Scientist: The target is the bacteriophage CI repressor N-terminal domain-containing protein from Mycobacteriaceae: MTTTYQIRWIPQAVENLLHNHDIQTRNELAKVLGVGRSTVYDAFDDDWSGNASIKVLAAMAGHFRVPLARLVTEPGRR

The starting antibody Fv, numbered sequentially along each chain, is: VH: QVQLVQSGAEVKKPGASVKVSCKASGYTFTNAYMHWVRQAPGQGLEWMGEIFLGNGNTNYNEKFNTRVTMTRDTSTSTVYMELSSLRSEDTAVYYCVLVPFKPSPTPEEYWGQGTTVTVSS VL: DIQLTQSPSFLSASVGDRVTITCSASTSLLFVEWYQQKPGKAPKLLIYTGDKLQSGVPSRFSGSGSGTEFTLTISSLQPEDFATYYCHQFLSEPQTFGQGTKLEIK

A model of the two together, with the target as the first chain:
């Protein structure tokens, strides 16, 4: 078992998902998810890249009803 | 407002195919996934796959991958699920489930009424 | 495939009881969601993202849990709550459901 636990957003996938939901900014995303603004800004750079925090990842997957593989690269998957 | 109406019950013999339709009415966006979920009598729920209504791309549960085909007709707002090489264990109620892409404070999903498919010799 | 195993499979309870249904996952999940199904009807989403109530769902329903263990709780059972309950995950494909818990009146 690896101890490296780095989950990174797939920026283009995130951007496409959010665009399809008419969400263009991190501030808008925070409002939609009901998550603190600073939490979203910590999870995403302005190009939708960055390290996925567990809290934001759960909110994204649960709210938009998408599997994790559409949002992030999975370490050790397969 | 949004409603999914599925085609009527089917009785089939083993080895045949069945094609179930699911027509959306009300406000339906092409930016949505349609899922298919089935339920054998007295049993739990089983996800069969999905189709993206915008471009027709599909993603099937590998259990059904060689036997299931999902298509959509955007002009009639209708999705089809075809299951081939039917077996008795395919006897089930088949549900379509629409998951739209739209701004909403809570997740939205809409279920069809279900289509009973009976496979018997 | 991620297996979800519910416990109990069958539960008999009285109006007013507190009921707890568990869902055990074969691997760690961020959350599960919960569905209610009444005979002859399509399932209805109750709890999404582990612990959030869907619109129109009474506050007596709650979800909790993390890792591999999740629960649905009904704090004071009402006559309309007698149904079959399913946990569900879509975080890893294929999507999977628990085998269900049938809740009947005692």
């Amino acid at each position: 078992m690896t101890t490296t636990y780095q989950i990174r957003w797939i920026p283009q996938a995130v951007e496409n998902l959010l665009h399809n939901h008419d969400i263009q900014t991190r501030n808008e995303l925070a409002k939609v998810l009901g998550v603190g603004r600073s939490t979203v800004y910590d999870a995403f750079d302005d190009d939708w890249s960055g390290n996925a925090s567990i809290k934001v990842l759960a909110a994204m997957a649960g709210h938009f009803r998408v599997p994790l593989a559409r949002l992030v690269t999975e370490p050790g998957r397969r | 407002q949004v409603q999914l109406v599925q085609s009527g019950a089917e009785v089939k013999k083993p080895g045949a195919s069945v094609k179930v339709s699911c027509k959306a009415s009300g406000y339906t966006f092409t930016n949505a996934y349609m899922h298919w979920v089935r339920q054998a009598p007295g049993q739990g729920l089983e996800w069969m796959g999905e189709i993206f209504l915008g471009n027709g791309n599909t993603n099937y549960n590998e259990k059904f991958n060689t036997r299931v085909t999902m298509t959509r007709d955007t002009s009639t707002s209708t999705v089809y699920m075809e299951l081939s090489s039917l077996r008795s264990e395919d006897t089930a109620v088949y549900y379509c489930v629409l998951v739209p892409f739209k701004p909403s404070p809570t997740p939205e999903e809409y279920w069809g009424q279900g289509t009973t498919v009976t496979v018997s010799s | 495939d991620i297996q979800l195993t519910q416990s109990p499979s069958f539960l008999s309870a009285s109006v007013g009881d507190r009921v707890t249904i568990t869902c055990s996952a074969s691997t760690s999940l961020l959350f599960v969601e919960w569905y209610q199904q009444k005979p002859g009807k399509a399932p209805k989403l109750l709890i999404y993202t582990g612990d959030k109530l869907q619109s129109g769902v009474p506050s007596r329903f709650s979800g909790s849990g993390s890792g591999t263990e999740f629960t649905l709780t009904i704090s004071s059972l009402q006559p309309e709550d007698f149904a079959t309950y399913y946990c569900h995950q879509f975080l890893s494909e294929p999507q999977t459901f628990g085998q269900g818990t049938k809740l009947e009146i005692k």

Colleague: All structures and outcomes here are computed, and none has been confirmed by experiment.

Scientist: The first trial is heavy-chain N31M, at a CDR-H1 residue that grazes target N20. Does it sacrifice binding strength?

Colleague: No, predicted strength is preserved. Methionine rests against N20, but that brings no evident benefit, so the starting design remains the running best.

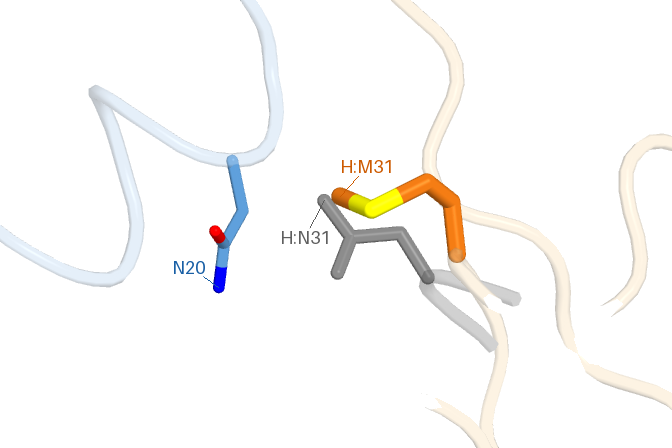
Heavy-chain N31M beside target N20, with the old side chain gray, the new one orange and target residues blue. These views use one predicted model apiece and draw its polar contacts as dashes; the discussion ignores those that don't recur across predictions.

Scientist: Light-chain L30, in CDR-L1, sits against target I54, L57, A58 and L68. True or false: L30W would cost some binding.

Colleague: True, much of the predicted binding is lost, and no reliable pose emerges. Tryptophan is probably too bulky for this hydrophobic patch.

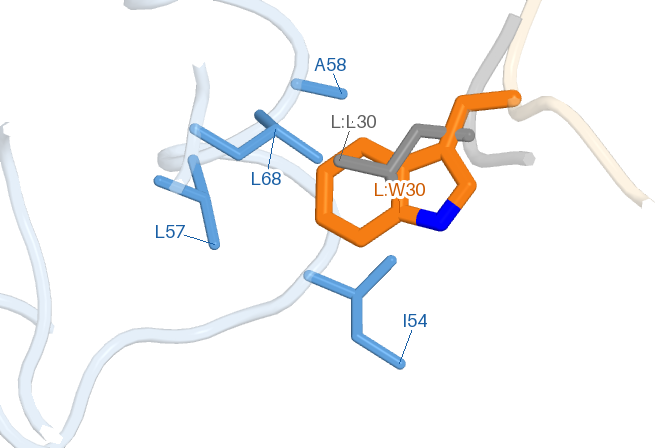
Light-chain L30W with target I54, L57, A58 and L68.

Scientist: Next come heavy-chain Y33H and F101W with light-chain L30F and E33Q. Y33 hydrogen-bonds to target R70, F101 lies against N20 and H21, L30 covers that hydrophobic patch, and E33 forms a salt bridge with R65. Do they favour or disfavour binding?

Colleague: They strongly disfavour predicted binding, leaving the complex uncertain. Crowding at position 30 or losing the charge facing R65 could contribute, but no replacement can be singled out.

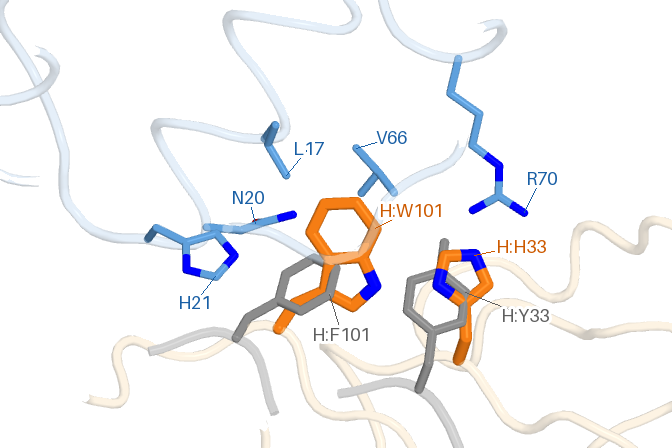
Heavy-chain F101W and Y33H with target L17, N20, H21, V66 and R70.

Scientist: Take heavy-chain P105L with light-chain Y48L, F90L and L91F. P105 brushes target H63, and framework Y48 brushes G62. In CDR-L3, F90 presses on A61, R65 and V66, while L91 touches L68 and bonds to it through the backbone. Which way does affinity shift?

Colleague: Downward; predicted affinity drops. The pose moves: L105 reaches target L33 and G34, L48 skims R65, L90 trades A61 for P67 and L68, and F91 adds a backbone bond to A69. Meanwhile heavy-chain Y33 loses its hydrogen bond to R70, and light-chain L30 leaves L57. The new contacts apparently fail to compensate for the disturbed fit.

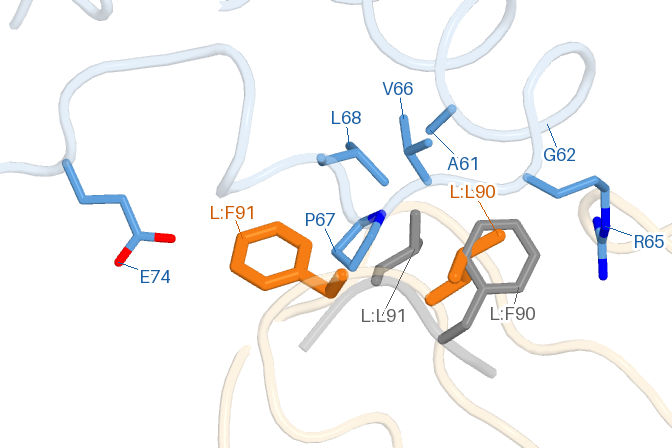
Light-chain F90L and L91F with target A61, G62, R65, V66, P67 and L68.

Scientist: Consider heavy-chain E50D, F101S and S104Q with light-chain F31L. E50 pairs with target R70, F101 meets N20 and H21, S104 has a backbone hydrogen bond with H63, and F31 covers A58, A61 and G62. How does this variant compare with the running best?

Colleague: Its predicted affinity falls far short, with no dependable pose. A shorter acid may struggle to reach R70, and leucine lacks the flat face of F31, though these effects cannot be separated from the others.

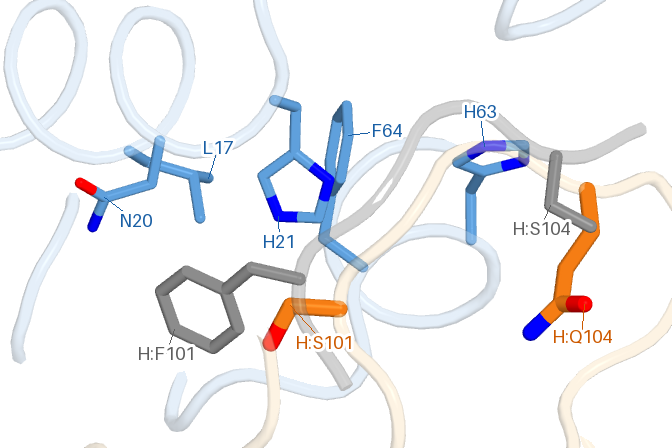
Heavy-chain F101S and S104Q with target L17, N20, H21, H63 and F64.

Scientist: Heavy-chain P103, in CDR-H3, only skims target H21 and D22. Does the P103N variant bind less well?

Colleague: No, it is predicted to bind better and becomes the running best. Asparagine makes just light contact with H21, I23 and V32, which hardly explains the gain. Removing proline may let the loop settle differently in this sequence.

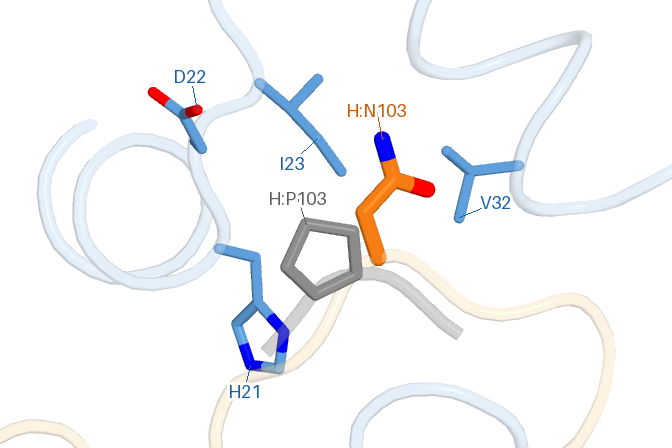
Heavy-chain P103N with target H21, D22, I23 and V32.

Scientist: Heavy-chain E109, also in CDR-H3, forms a salt bridge with target R65. Does E109D sacrifice strength?

Colleague: No, modelled strength holds. Aspartate keeps the bridge, suggesting that either acid can reach, although light-chain L30 slips off target I54. The running best is unchanged.

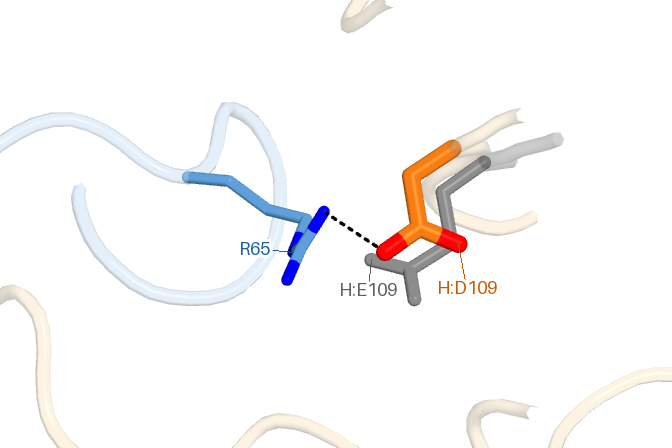
Heavy-chain E109D with target R65.

Scientist: Heavy-chain E50, in CDR-H2, makes a salt bridge to target R70. True or false: E50L would cost some binding.

Colleague: True, predicted binding weakens. Leucine hardly meets R70 and cannot balance its charge, which is the likely cause. Elsewhere, heavy-chain N103 gains a hydrogen bond to the backbone of target H21, while S104 loses its bond with H63.

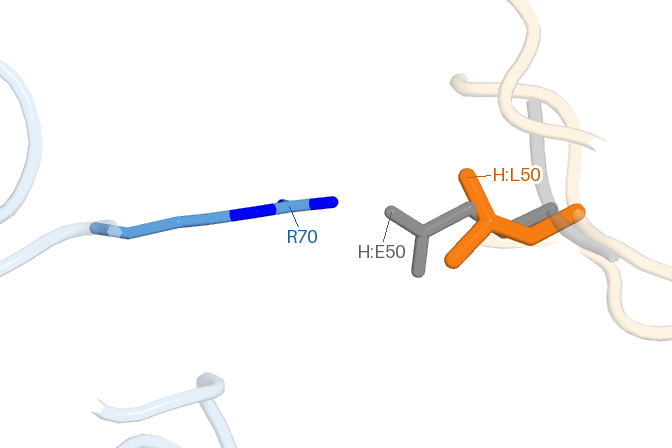
Heavy-chain E50L with target R70.

Scientist: Now combine heavy-chain S104T, P107N and E109H with light-chain F31Y. S104 bonds with target H63, P107 leans on R65, E109 pairs with that arginine, and F31 covers A58, A61 and G62. Is binding favoured or disfavoured?

Colleague: It is heavily disfavoured in the prediction, which yields no trustworthy pose. Removing an acid beside R65 or adding a hydroxyl to the closely fitted F31 ring might be responsible, but neither is isolated here.

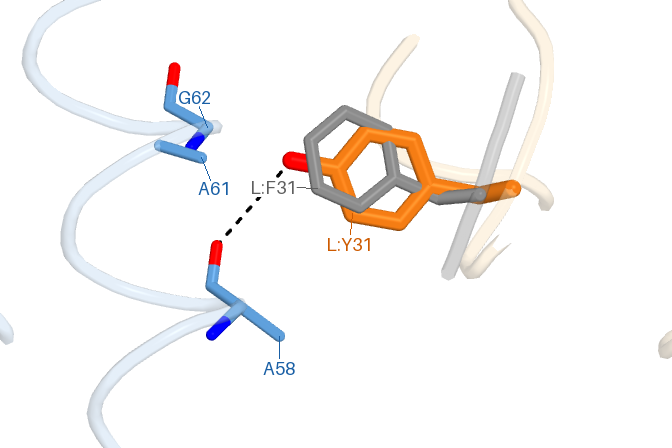
Light-chain F31Y with target A58, A61 and G62.

Scientist: Return to heavy-chain E50 and its bridge to target R70. In which direction does E50P shift affinity?

Colleague: Downward; affinity is expected to fall. Proline makes no lasting target contact, and light-chain E93 loses its own bridge to R70. Together with the leucine result, this suggests that the glutamate helps hold R70 in place.

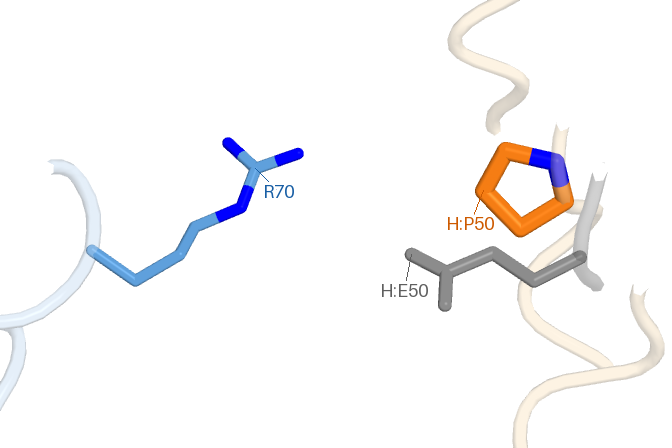
Heavy-chain E50P with target R70.

Scientist: Light-chain F31 lies over target A58, A61 and G62. How does F31I alone compare with the running best?

Colleague: It falls far below in predicted affinity, and its placement is unresolved. Alanine and glycine leave a shallow surface on the target helix, which probably suits a flat ring better than a branched side chain. The sets containing leucine or tyrosine here fit a preference for phenylalanine, without proving it.

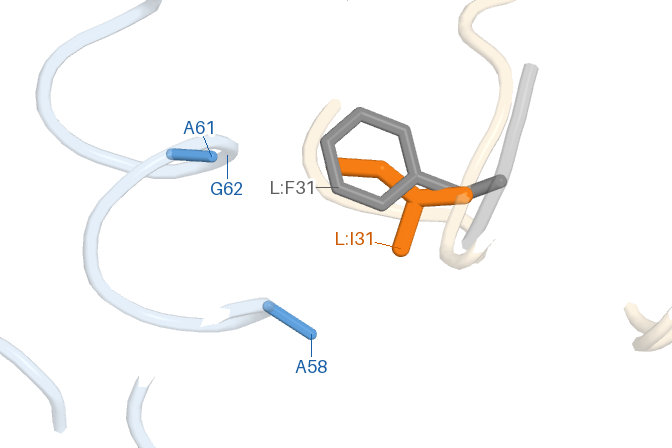
Light-chain F31I with target A58, A61 and G62.

Scientist: Heavy-chain F101, in CDR-H3, rests on target N20 and H21. Does the F101Y variant bind less well?

Colleague: No, it is predicted to bind about as well. Tyrosine keeps the same partners, and heavy-chain N103 picks up a bond to the H21 backbone. There seems to be room for the hydroxyl, but the replacement is not carried forward.

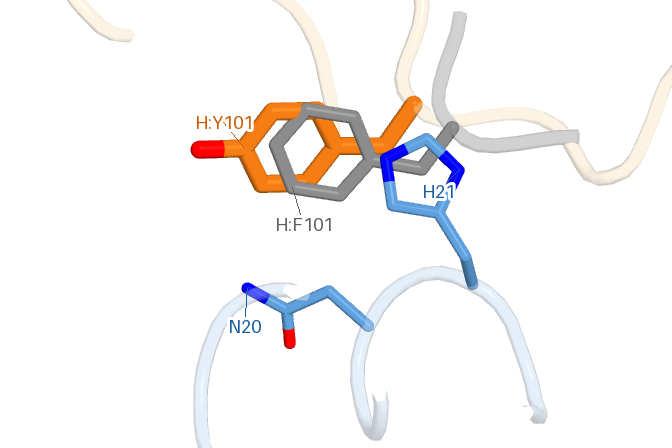
Heavy-chain F101Y with target N20 and H21.

Scientist: In the running best, heavy-chain V99 of CDR-H3 only grazes target R65. Does V99L sacrifice strength?

Colleague: No, predicted strength improves, and L99 joins N103 in the running best. Leucine also only grazes R65, so the contacts leave the gain unexplained.

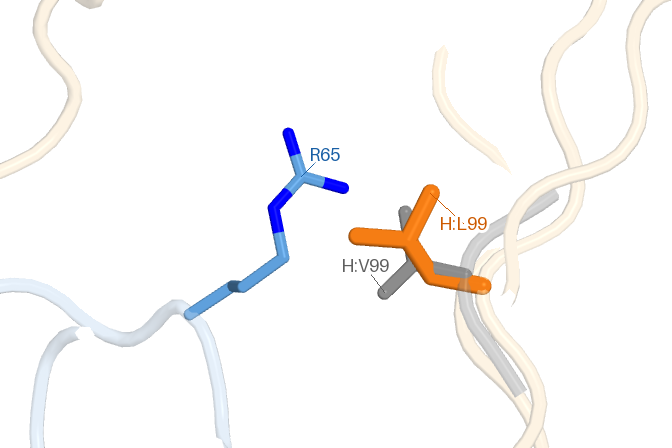
Heavy-chain V99L with target R65.

Scientist: Light-chain F90 presses on target A61, R65 and V66. True or false: F90D would cost some binding.

Colleague: True, the predicted loss is large, and no convincing pose remains. An acid near R65 might look attractive, but aspartate removes a broad nonpolar surface and probably puts charge where it is costly to bury.

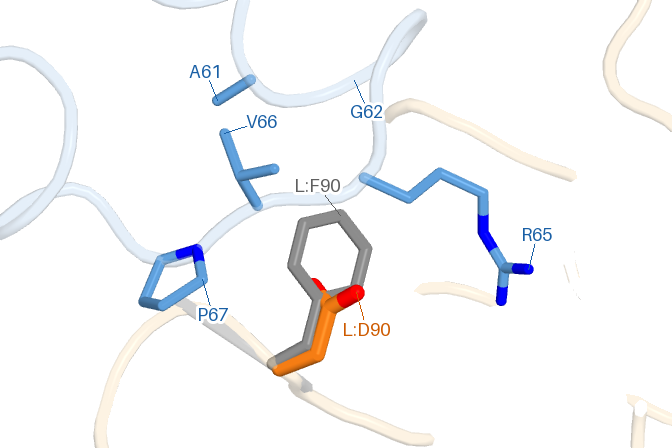
Light-chain F90D, laid onto the earlier design's pose, with target A61, G62, R65, V66 and P67.

Scientist: Take heavy-chain N31M, F101S, N103P and E109D together. N31 brushes target N20, F101 rests on N20 and H21, N103 skims H21, D22, I23 and V32, and E109 pairs with R65. Do they favour or disfavour binding?

Colleague: They favour predicted binding, giving a new running best. M31 settles on N20, D109 keeps the bridge, and the restored P103 brushes H63. S101 hydrogen-bonds to H21 and nestles against H63 and F64.

CDR-H3 contacts change around them. The backbone of heavy-chain K102 switches from target H21 to H63, and that of P100 bonds to R65, while S104 lets go of H63 and P107 leaves R65. A small serine may let the loop approach more closely, but no replacement earns the credit alone. N31M and E109D were each neutral earlier, and F101S also belonged to a set that fared very poorly, so context probably matters.

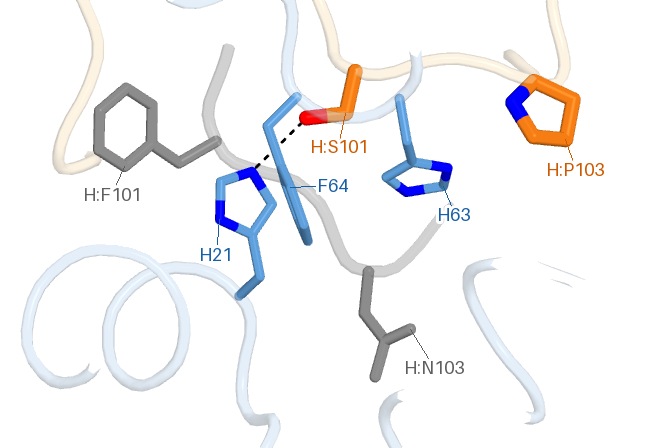
Heavy-chain F101S and N103P with target H21, H63 and F64, the old binder laid onto the new pose.

Scientist: Which design is best overall?

Colleague: This last one, with a confidently modelled interface and far better predicted binding than the start. It carries heavy-chain N31M, V99L, F101S and E109D, with position 103 back to proline and the light chain unchanged.

Its sequence is: VH: QVQLVQSGAEVKKPGASVKVSCKASGYTFTMAYMHWVRQAPGQGLEWMGEIFLGNGNTNYNEKFNTRVTMTRDTSTSTVYMELSSLRSEDTAVYYCVLLPSKPSPTPEDYWGQGTTVTVSS VL: DIQLTQSPSFLSASVGDRVTITCSASTSLLFVEWYQQKPGKAPKLLIYTGDKLQSGVPSRFSGSGSGTEFTLTISSLQPEDFATYYCHQFLSEPQTFGQGTKLEIK

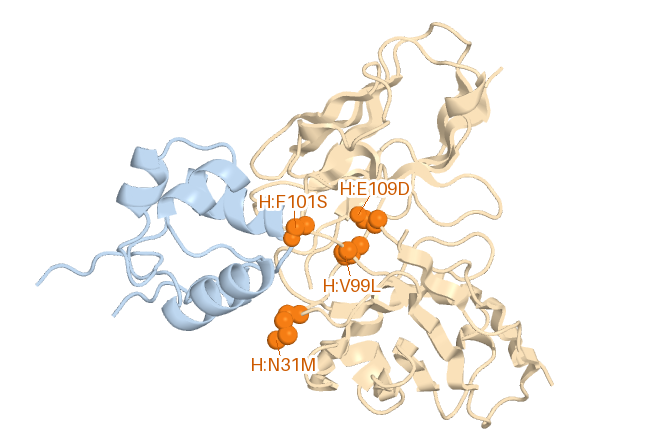
The final complex, with the target pale blue, the binder pale orange and side chains that differ from the start as orange spheres.

Scientist: What does this target want from a binder?

Colleague: The predictions favour acids around its arginines: heavy-chain E50 and light-chain E93 at target R70, and light-chain E33 with either acid at heavy-chain 109 at R65. They also favour closely fitted nonpolar light-chain residues: L30 against target L57, A58 and L68, F31 over A58, A61 and G62, and F90 on A61, R65 and V66, with L91 bonding to the L68 backbone.

Heavy-chain CDR-H3 offers more freedom. Leucine is favoured at 99, and 101 accepts phenylalanine, tyrosine or, in the final combination, serine, where the loop backbone bonds to target H63 and R65. The predictions argue against removing the charge at heavy-chain 50, putting a bulky ring at light-chain 30, or exchanging light-chain F31 for a branched residue or F90 for an acid.